Client: One arginine stands out on this target: a positive charge on a helical surface made largely of isoleucine, leucine and other greasy side chains. The target is a DUF3718 domain-containing protein from Vibrio, and the binder is a nanobody. I want to learn what improves the binder, one variant at a time. The sequences are these.
Target: MGKIIISLLFLTNLSHANEMVNEYKKLSSDFIVEYIKGSDNAKEIALKQLDVDPSDSAALLRLSISLDDKQCKNIKNYYLELGSENEIQDISRAIIQRRCHFK
Starting nanobody: EVQLVESGGGLVQAGGSLRLSCAASGFTFGIPLMTWYRQAPGKEREWVAAIDNDDDTVYADSVKGRFTISRDNSKNTVYLQMNSLKPEDTAVYYCNVLNFDLKRGSQQYWGQGTQVTVSS

The two are predicted to dock like this:
Amino acid sequence: MGKIIISLLFLTNLSHANEMVNEYKKLSSDFIVEYIKGSDNAKEIALKQLDVDPSDSAALLRLSISLDDKQCKNIKNYYLELGSENEIQDISRAIIQRRCHFK
Amino acid sequence: EVQLVESGGGLVQAGGSLRLSCAASGFTFGIPLMTWYRQAPGKEREWVAAIDNDDDTVYADSVKGRFTISRDNSKNTVYLQMNSLKPEDTAVYYCNVLNFDLKRGSQQYWGQGTQVTVSS
Repeated sequence: MGKIIISLLFLTNLSHANEMVNEYKKLSSDFIVEYIKGSDNAKEIALKQLDVDPSDSAALLRLSISLDDKQCKNIKNYYLELGSENEIQDISRAIIQRRCHFK
Repeated sequence: EVQLVESGGGLVQAGGSLRLSCAASGFTFGIPLMTWYRQAPGKEREWVAAIDNDDDTVYADSVKGRFTISRDNSKNTVYLQMNSLKPEDTAVYYCNVLNFDLKRGSQQYWGQGTQVTVSS
């Protein structure tokens, strides 16, 4: 009769998932602090989150409210590929459009 | 018309607790960033705690572990639970809401403040 062995891989996968969630939450909190301070670092945090998941609507909103005019050329291709998947994405697109004067 | 109304301030002994409320009137939260600030006599206004639409929270070092920010979207209200109060927490507390929606874009609102006084 074989022993039932609980996989350490399953337990480590749960630990890695918690670490990823904690890291994301820390970046999201760091964004708030940097944004309140008026720091250029706020947009870098938003870009970091979008590098991990380009479809992250919350990170897109963070980018849209922290952009300045100098970065508009760099994000134009990304803006043109934005869909209309949810209200956060629609608000973010509208903010980028106004700030960057996109059509 | 549109305003934020703070309440819950008052006089409390050191070690005591207060719960501040900030309720929106005349508008509904879209995607809010909500921040409590405070200003003590003779000092610059400083941020204390903030909460965003995803319930991410931040606290100034001076209040971590003692204050808790929360919100109730069904009531368009943000709260600040203040525990283990110290005389150094004496200040006027202000609510700030930065709101984003499709119709109006970004709008910022301030309350008029509520006094918190902590006696030793």

Consultant: The arginine is target Arg62, counting straight along the chain, as for every residue here. In the starting model, three acids in the binder's CDR2, Asp52, Asp54 and Asp56, form salt bridges with it. Around them, Ile31 and Leu33 of CDR1, Val58 of CDR2, framework Trp47, and Leu98, Phe100 and Leu102 of CDR3 cover target helices. No laboratory binding data inform anything said here; structures and effects alike are computed. Each variant is compared with the working design, which changes only when a variant is predicted to beat it.

Client: Start with D56T and V58L together, both in CDR2. Asp56 pairs with target Arg62, and Val58 touches target Ser29, Ile32 and Val33. Do these substitutions make a weaker binder?

Consultant: Yes, a much weaker one, by prediction, so the starting design remains the working design. The model settles on no reliable placement for either new side chain, so there are no new contacts to read. Threonine cannot supply the charge that aspartate offers Arg62, and leucine is bulkier than valine. Either could contribute, and this pair cannot say which.

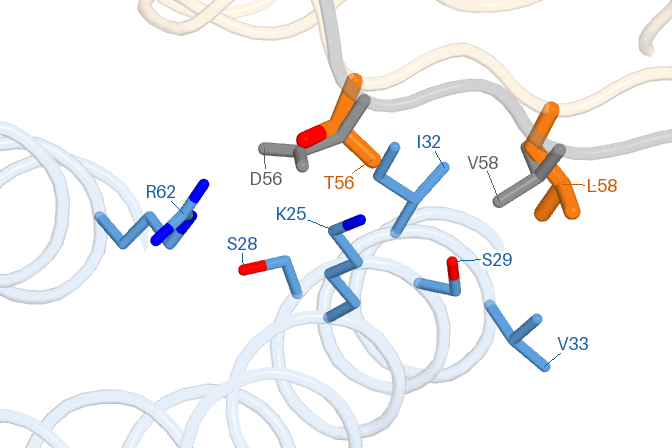
D56T and V58L near target Lys25, Ser28, Ser29, Ile32, Val33 and Arg62, with the old side chains in gray, the new ones in orange and the target in blue. In every panel, a dashed line is a polar contact in that particular model; the description keeps to bonds found in a majority of the models.

Client: Now V58L again, this time with D101H in CDR3. Val58 has the contacts just described, while Asp101 only grazes target Ile91. How does this pair alter the way the binder recognises the target?

Consultant: Recognition is predicted to worsen greatly, and the working design stays as it is. Again the modelled placement is too uncertain to give contacts. Leu58 is common to both variants, so its extra bulk is a reasonable suspect, but D101H came with it here and its share is unknown.

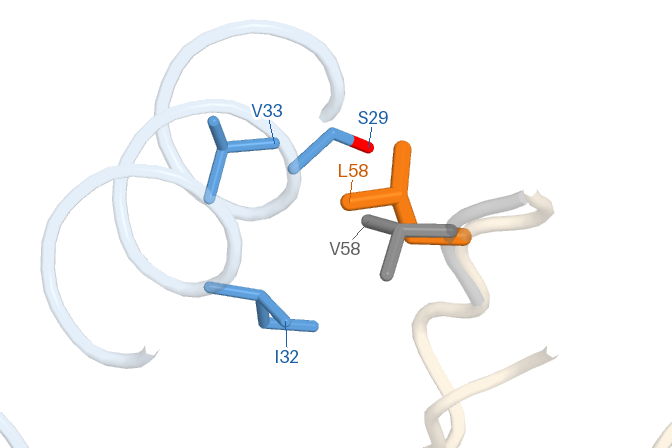
V58L beside target Ser29, Ile32 and Val33.

Client: Imagine a version that differs from the working design only by N53F. Asn53, in CDR2, has no lasting contact with the target. How would its affinity compare?

Consultant: Higher affinity is predicted, a plain improvement, and N53F is carried forward. Phe53 now rests against target Ala58 and Leu61. The likely reason is that a large, greasy aromatic ring covers nonpolar surface that the polar asparagine left unused. As a single substitution, it can take the credit itself.

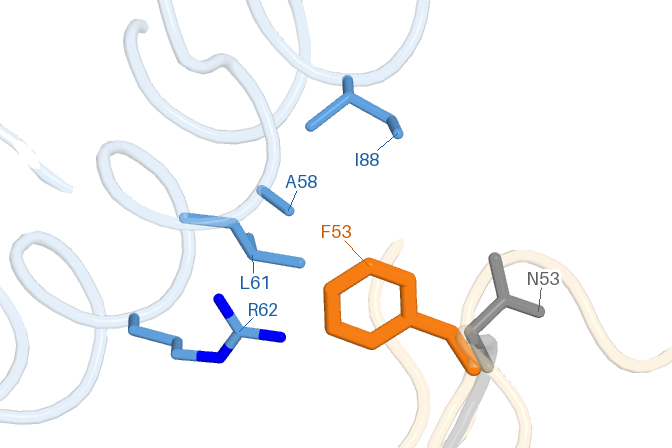
N53F near target Ala58, Leu61, Arg62 and Ile88.

Client: With Phe53 in place, take D56Q and V58A together. Asp56 touches target Ser28 and pairs with Arg62; Val58 touches Ser29, Ile32 and Val33. Is the result a weaker binder?

Consultant: Not weaker; it is predicted to be plainly stronger, and both substitutions join the working design. Gln56 keeps the contact with Ser28 but loses the salt bridge, while Ala58 keeps Ser29 and Ile32 and gives up Val33. Perhaps the smaller alanine fits more easily against the helix, but the two changes arrived together and the gain cannot be divided between them.

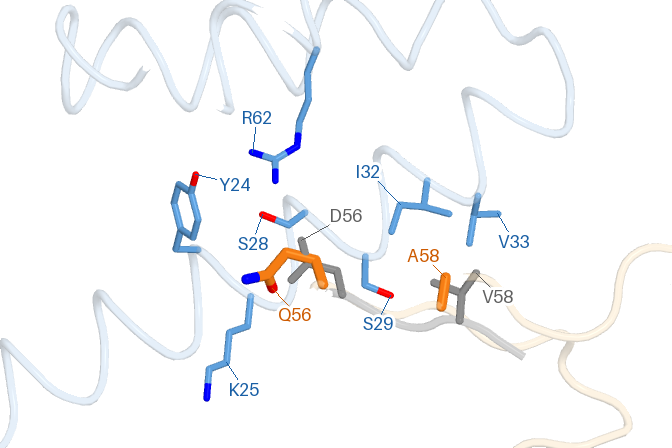
D56Q and V58A near target Tyr24, Lys25, Ser28, Ser29, Ile32, Val33 and Arg62.

Client: Next, L33D in CDR1 with F53E in CDR2. Leu33 lies against target Tyr35, and Phe53 against Ala58, Leu61 and Ile88. How is recognition affected?

Consultant: It is predicted to worsen greatly, so neither substitution is kept. No dependable placement emerges for the new side chains. The probable problem is charge: both replacements put an acid where the working design has a greasy side chain facing mostly nonpolar target surface. Which of the two does more harm remains open.

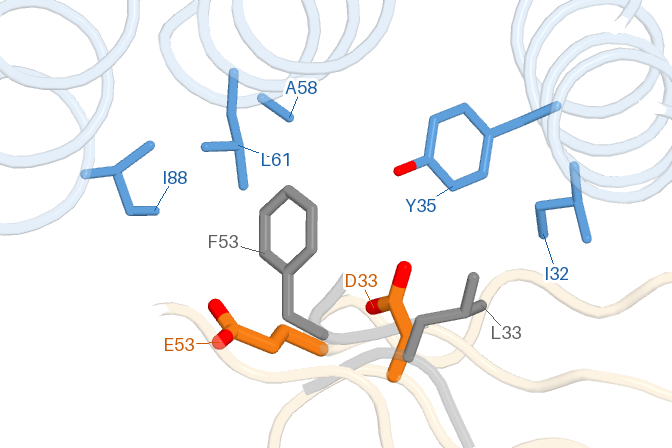
L33D and F53E, laid onto the earlier design's pose, near target Ile32, Tyr35, Ala58, Leu61 and Ile88.

Client: Suppose the working design instead takes L33F and D54L. Leu33 still touches target Tyr35, and Asp54 pairs with Arg62. How would the affinity compare?

Consultant: Comparable affinity is predicted, so the working design is unchanged. Phe33 reaches target Phe31, Ile32, Tyr35, Ile36 and Ile65, and Leu54 meets Ala58. Against that, the salt bridges from both Asp54 and Asp52 to Arg62 disappear, and Phe53 loses Ala58. Added greasy contact may be offsetting lost charge pairing, though the pair does not show what either substitution does alone.

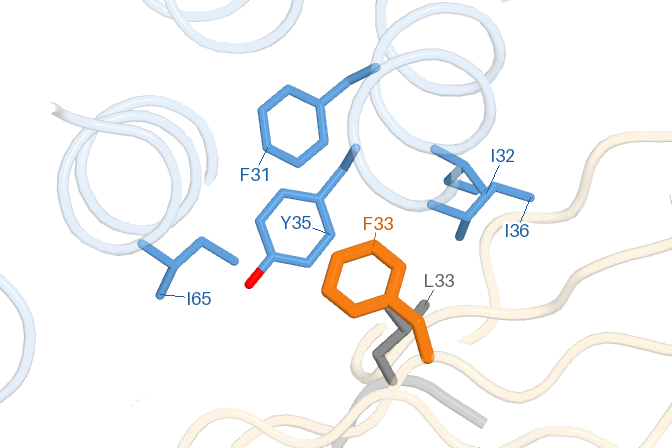
L33F near target Phe31, Ile32, Tyr35, Ile36 and Ile65.

Client: Consider D52K with F100N. Asp52, in CDR2, touches target Ile32 and pairs with Arg62; Phe100, in CDR3, sits against Ile65. Does this make the binder weaker?

Consultant: Yes, much weaker, according to the predictions, and both substitutions are dropped. The new side chains have no trustworthy modelled position. Lysine would bring a positive charge towards the positive Arg62, and asparagine would put a polar group where Phe100 met an isoleucine. Both are plausible faults, and the variant does not separate them.

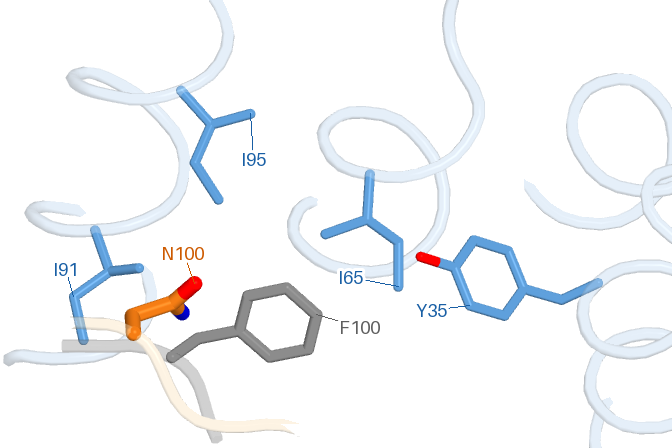
F100N, laid onto the earlier design's pose, near target Tyr35, Ile65, Ile91 and Ile95.

Client: What about T35Y in CDR1 with A58W in CDR2? Thr35 makes only slight contact with target Ile36, and Ala58 touches Ser29 and Ile32. How does recognition change?

Consultant: A large loss of recognition is predicted, and the working design stands. The model gives no settled contacts for either residue. Both replacements are far bulkier than what they replace, so crowding is the likeliest explanation. Trp58 is the more striking increase, but Tyr35 could share the blame.

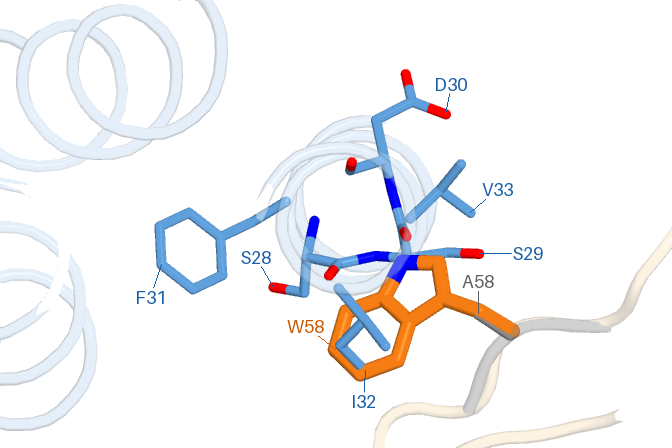
A58W, laid onto the earlier design's pose, near target Ser28, Ser29, Asp30, Phe31, Ile32 and Val33.

Client: Imagine the working design with F53N as its only difference, which returns the starting residue to that position. Phe53 touches target Ala58, Leu61 and Ile88. What happens to affinity?

Consultant: Lower affinity is predicted, a plain loss, so Phe53 stays. Asn53 keeps only a slight contact with Ile88. This mirrors N53F: asparagine is smaller and more polar, and probably leaves greasy surface uncovered. The preference for phenylalanine holds even though positions 56 and 58 have changed in the meantime.

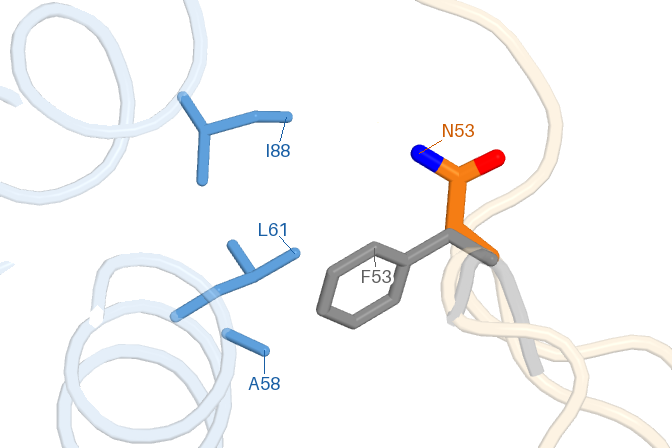
F53N near target Ala58, Leu61 and Ile88.

Client: Now A58L together with F100H. Ala58 touches target Ser29 and Ile32, and Phe100 touches Ile65. Is this a weaker binder?

Consultant: Yes, a much weaker one is predicted, and the working design is kept. Here the contacts can be read: Leu58 meets Ile32 and Val33, His100 still meets Ile65, and framework Trp47 loses Val33. Those modest shifts do not explain so large a drop. Leucine's added bulk may disturb the fit, but histidine's greater polarity at position 100 could matter as well.

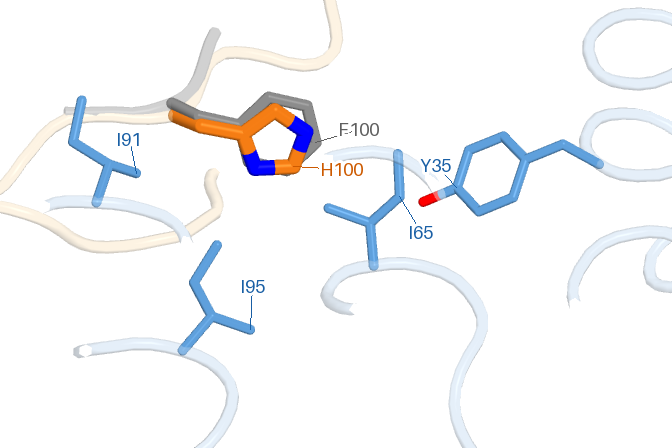
F100H near target Tyr35, Ile65, Ile91 and Ile95.

Client: Try Q56I in CDR2 with K103H in CDR3. Gln56 rests on target Ser28, while Lys103 has no lasting contact. How does the pair alter recognition?

Consultant: Recognition is predicted to improve plainly, and both substitutions enter the working design. Ile56 touches target Lys25, Ser28, Ser29 and Ile32, and the backbone of residue 103 gains a hydrogen bond to Arg98. Asp54 loses its salt bridge with Arg62. A nonpolar side chain at 56 probably makes better use of nearby Ile32 than glutamine did, but the share owed to His103 is unresolved.

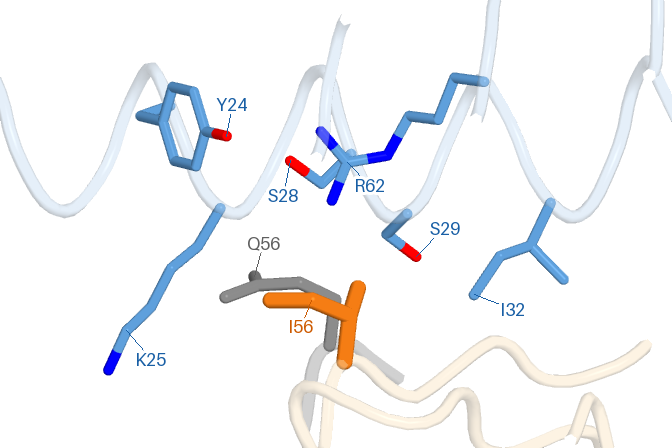
Q56I near target Tyr24, Lys25, Ser28, Ser29, Ile32 and Arg62.

Client: Take this updated design and change only L102S, in CDR3. Leu102 touches target Asp90 and Ile91, and its backbone hydrogen-bonds to Arg98. How would affinity compare?

Consultant: Roughly unchanged, the predictions say, so Leu102 is retained. Ser102 keeps Ile91 but loses the contact with Asp90 and the backbone hydrogen bond. Since a small polar residue costs little here, the leucine side chain probably contributes only modestly to predicted binding.

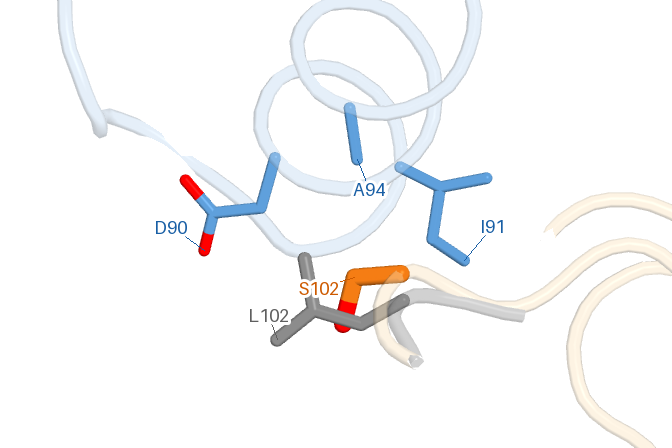
L102S near target Asp90, Ile91 and Ala94.

Client: G30D is a single substitution in CDR1, where Gly30 has no lasting contact with the target. Does adding an acid there weaken the binder?

Consultant: Not noticeably; predicted binding is about equivalent, and the working design does not change. Asp30 comes near target Glu87, which is also negative. Like charges repel, so this is no obvious benefit, but any penalty appears too small to shift the prediction.

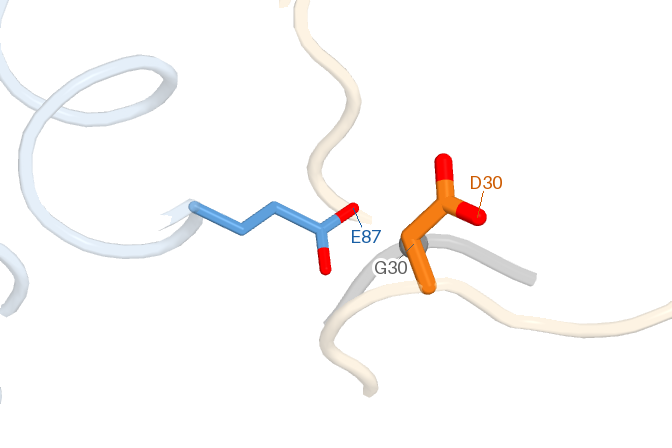
G30D near target Glu87.

Client: Next is T35I in CDR1 with L98F in CDR3. Thr35 only grazes target Ile36, and Leu98 lies against Tyr35. How does recognition respond?

Consultant: It is predicted to stay about the same, and neither substitution is adopted. Ile35 makes a firmer contact with Ile36, while Phe98 has only a slight one with Tyr35. A small greasy gain at one position may balance a small loss at the other, but the individual effects are hidden.

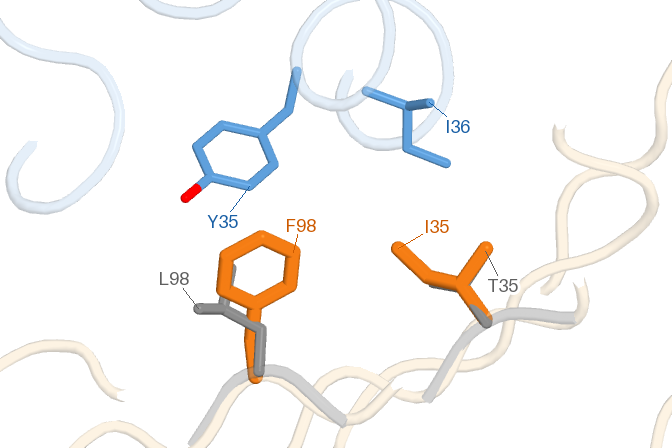
T35I and L98F near target Tyr35 and Ile36.

Client: Picture the working design with A50R in CDR2 and R104K in CDR3. Ala50 lies just within reach of target Ile32 and Ile36, and Arg104 just within reach of Arg98. What becomes of its affinity?

Consultant: Much lower affinity is predicted, and the working design holds. The binder is modelled in a different pose, with Arg50 forming salt bridges to target Glu44 and Asp51 and touching Leu47. Lys104 has no lasting contact. A long, charged side chain probably suits the greasy surroundings of Ala50 poorly, though R104K changed at the same time.

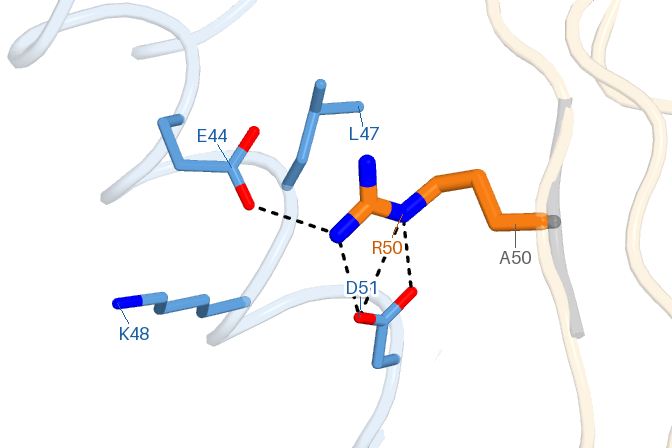
A50R near target Glu44, Leu47, Lys48 and Asp51, with the old binder laid onto the new pose.

Client: D52S on its own removes an acid facing the arginine. Asp52 touches target Ile32 and pairs with Arg62. Is the binder weaker without it?

Consultant: Not weaker, just about equivalent by prediction, and Asp52 remains in the working design. Ser52 has only a slight contact with Ile32, but Asp54 picks up a salt bridge with Arg62. That replacement pairing may explain the tolerance: one nearby acid can stand in for another.

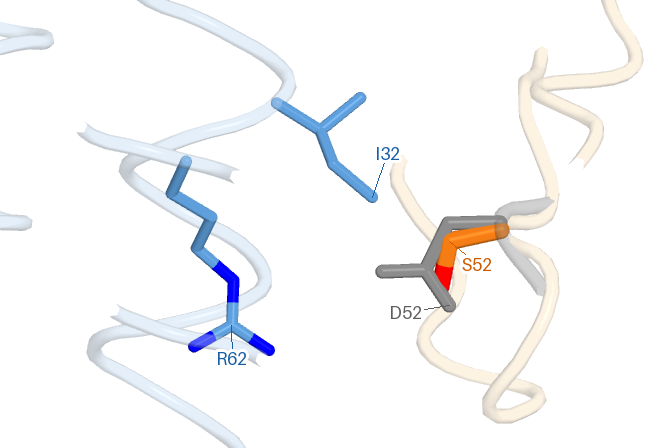
D52S near target Ile32 and Arg62.

Client: And L102I, again a lone substitution? Leu102 touches target Asp90 and Ile91 and has the backbone hydrogen bond to Arg98. How does recognition change?

Consultant: It is predicted to be essentially unchanged, so leucine stays. Ile102 still touches Asp90 and Ile91, though the backbone hydrogen bond is no longer seen. The two side chains are similar in size and greasiness, which fits the small effect.

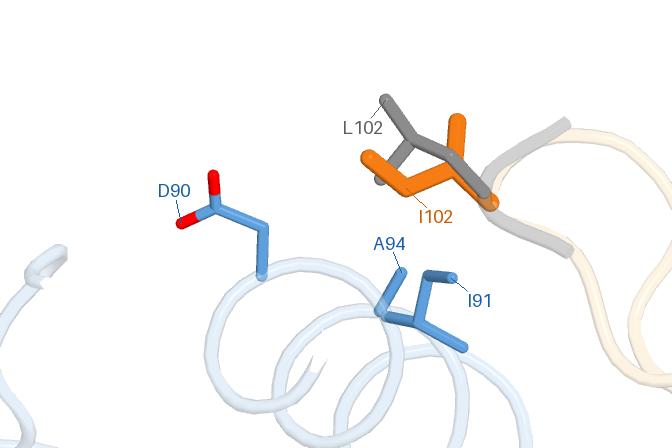
L102I near target Asp90, Ile91 and Ala94.

Client: Which design is best overall, then, and how does it differ from the start?

Consultant: The best is the design that took in Q56I and K103H. It carries N53F, D56I, V58A and K103H relative to the start, and is predicted to bind far better. Its modelled interface is a confident one.
Final nanobody: EVQLVESGGGLVQAGGSLRLSCAASGFTFGIPLMTWYRQAPGKEREWVAAIDFDDITAYADSVKGRFTISRDNSKNTVYLQMNSLKPEDTAVYYCNVLNFDLHRGSQQYWGQGTQVTVSS

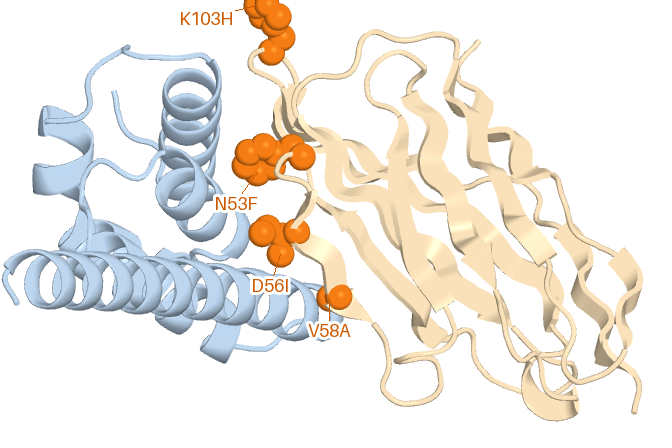
The whole final complex, with the target in pale blue, the binder in pale orange and the side chains that differ from the start shown as orange spheres.

Client: What does this target want from a binder?

Consultant: Above all, the predictions favor greasy side chains matched in size to each spot. Position 53 gives the clearest lesson: phenylalanine over target Ala58, Leu61 and Ile88 beats asparagine in both direct comparisons. Glutamate there should be avoided, though it was tried only alongside L33D. At 56, isoleucine is favored near Ser28, Ser29 and Ile32, with the caveat that K103H came with it.

Position 58 favors a small residue. Alanine is in the best design, while every variant with leucine or tryptophan is predicted to be much weaker, always with a partner substitution. Keeping position 50 small also looks prudent. At 100, phenylalanine against Ile65 and Ile95 is the safer choice, since asparagine and histidine appear only in much weaker pairs. At 33, leucine serves well and phenylalanine seems tolerated, but an acid is a poor bet.

For Arg62, an acid at 52 or 54 is sensible and lysine is best avoided, yet neither salt bridge looks indispensable by itself. Position 102 is forgiving, accepting leucine, isoleucine or serine with little predicted change. Effort is better spent on fitting the greasy surface than on adding charge.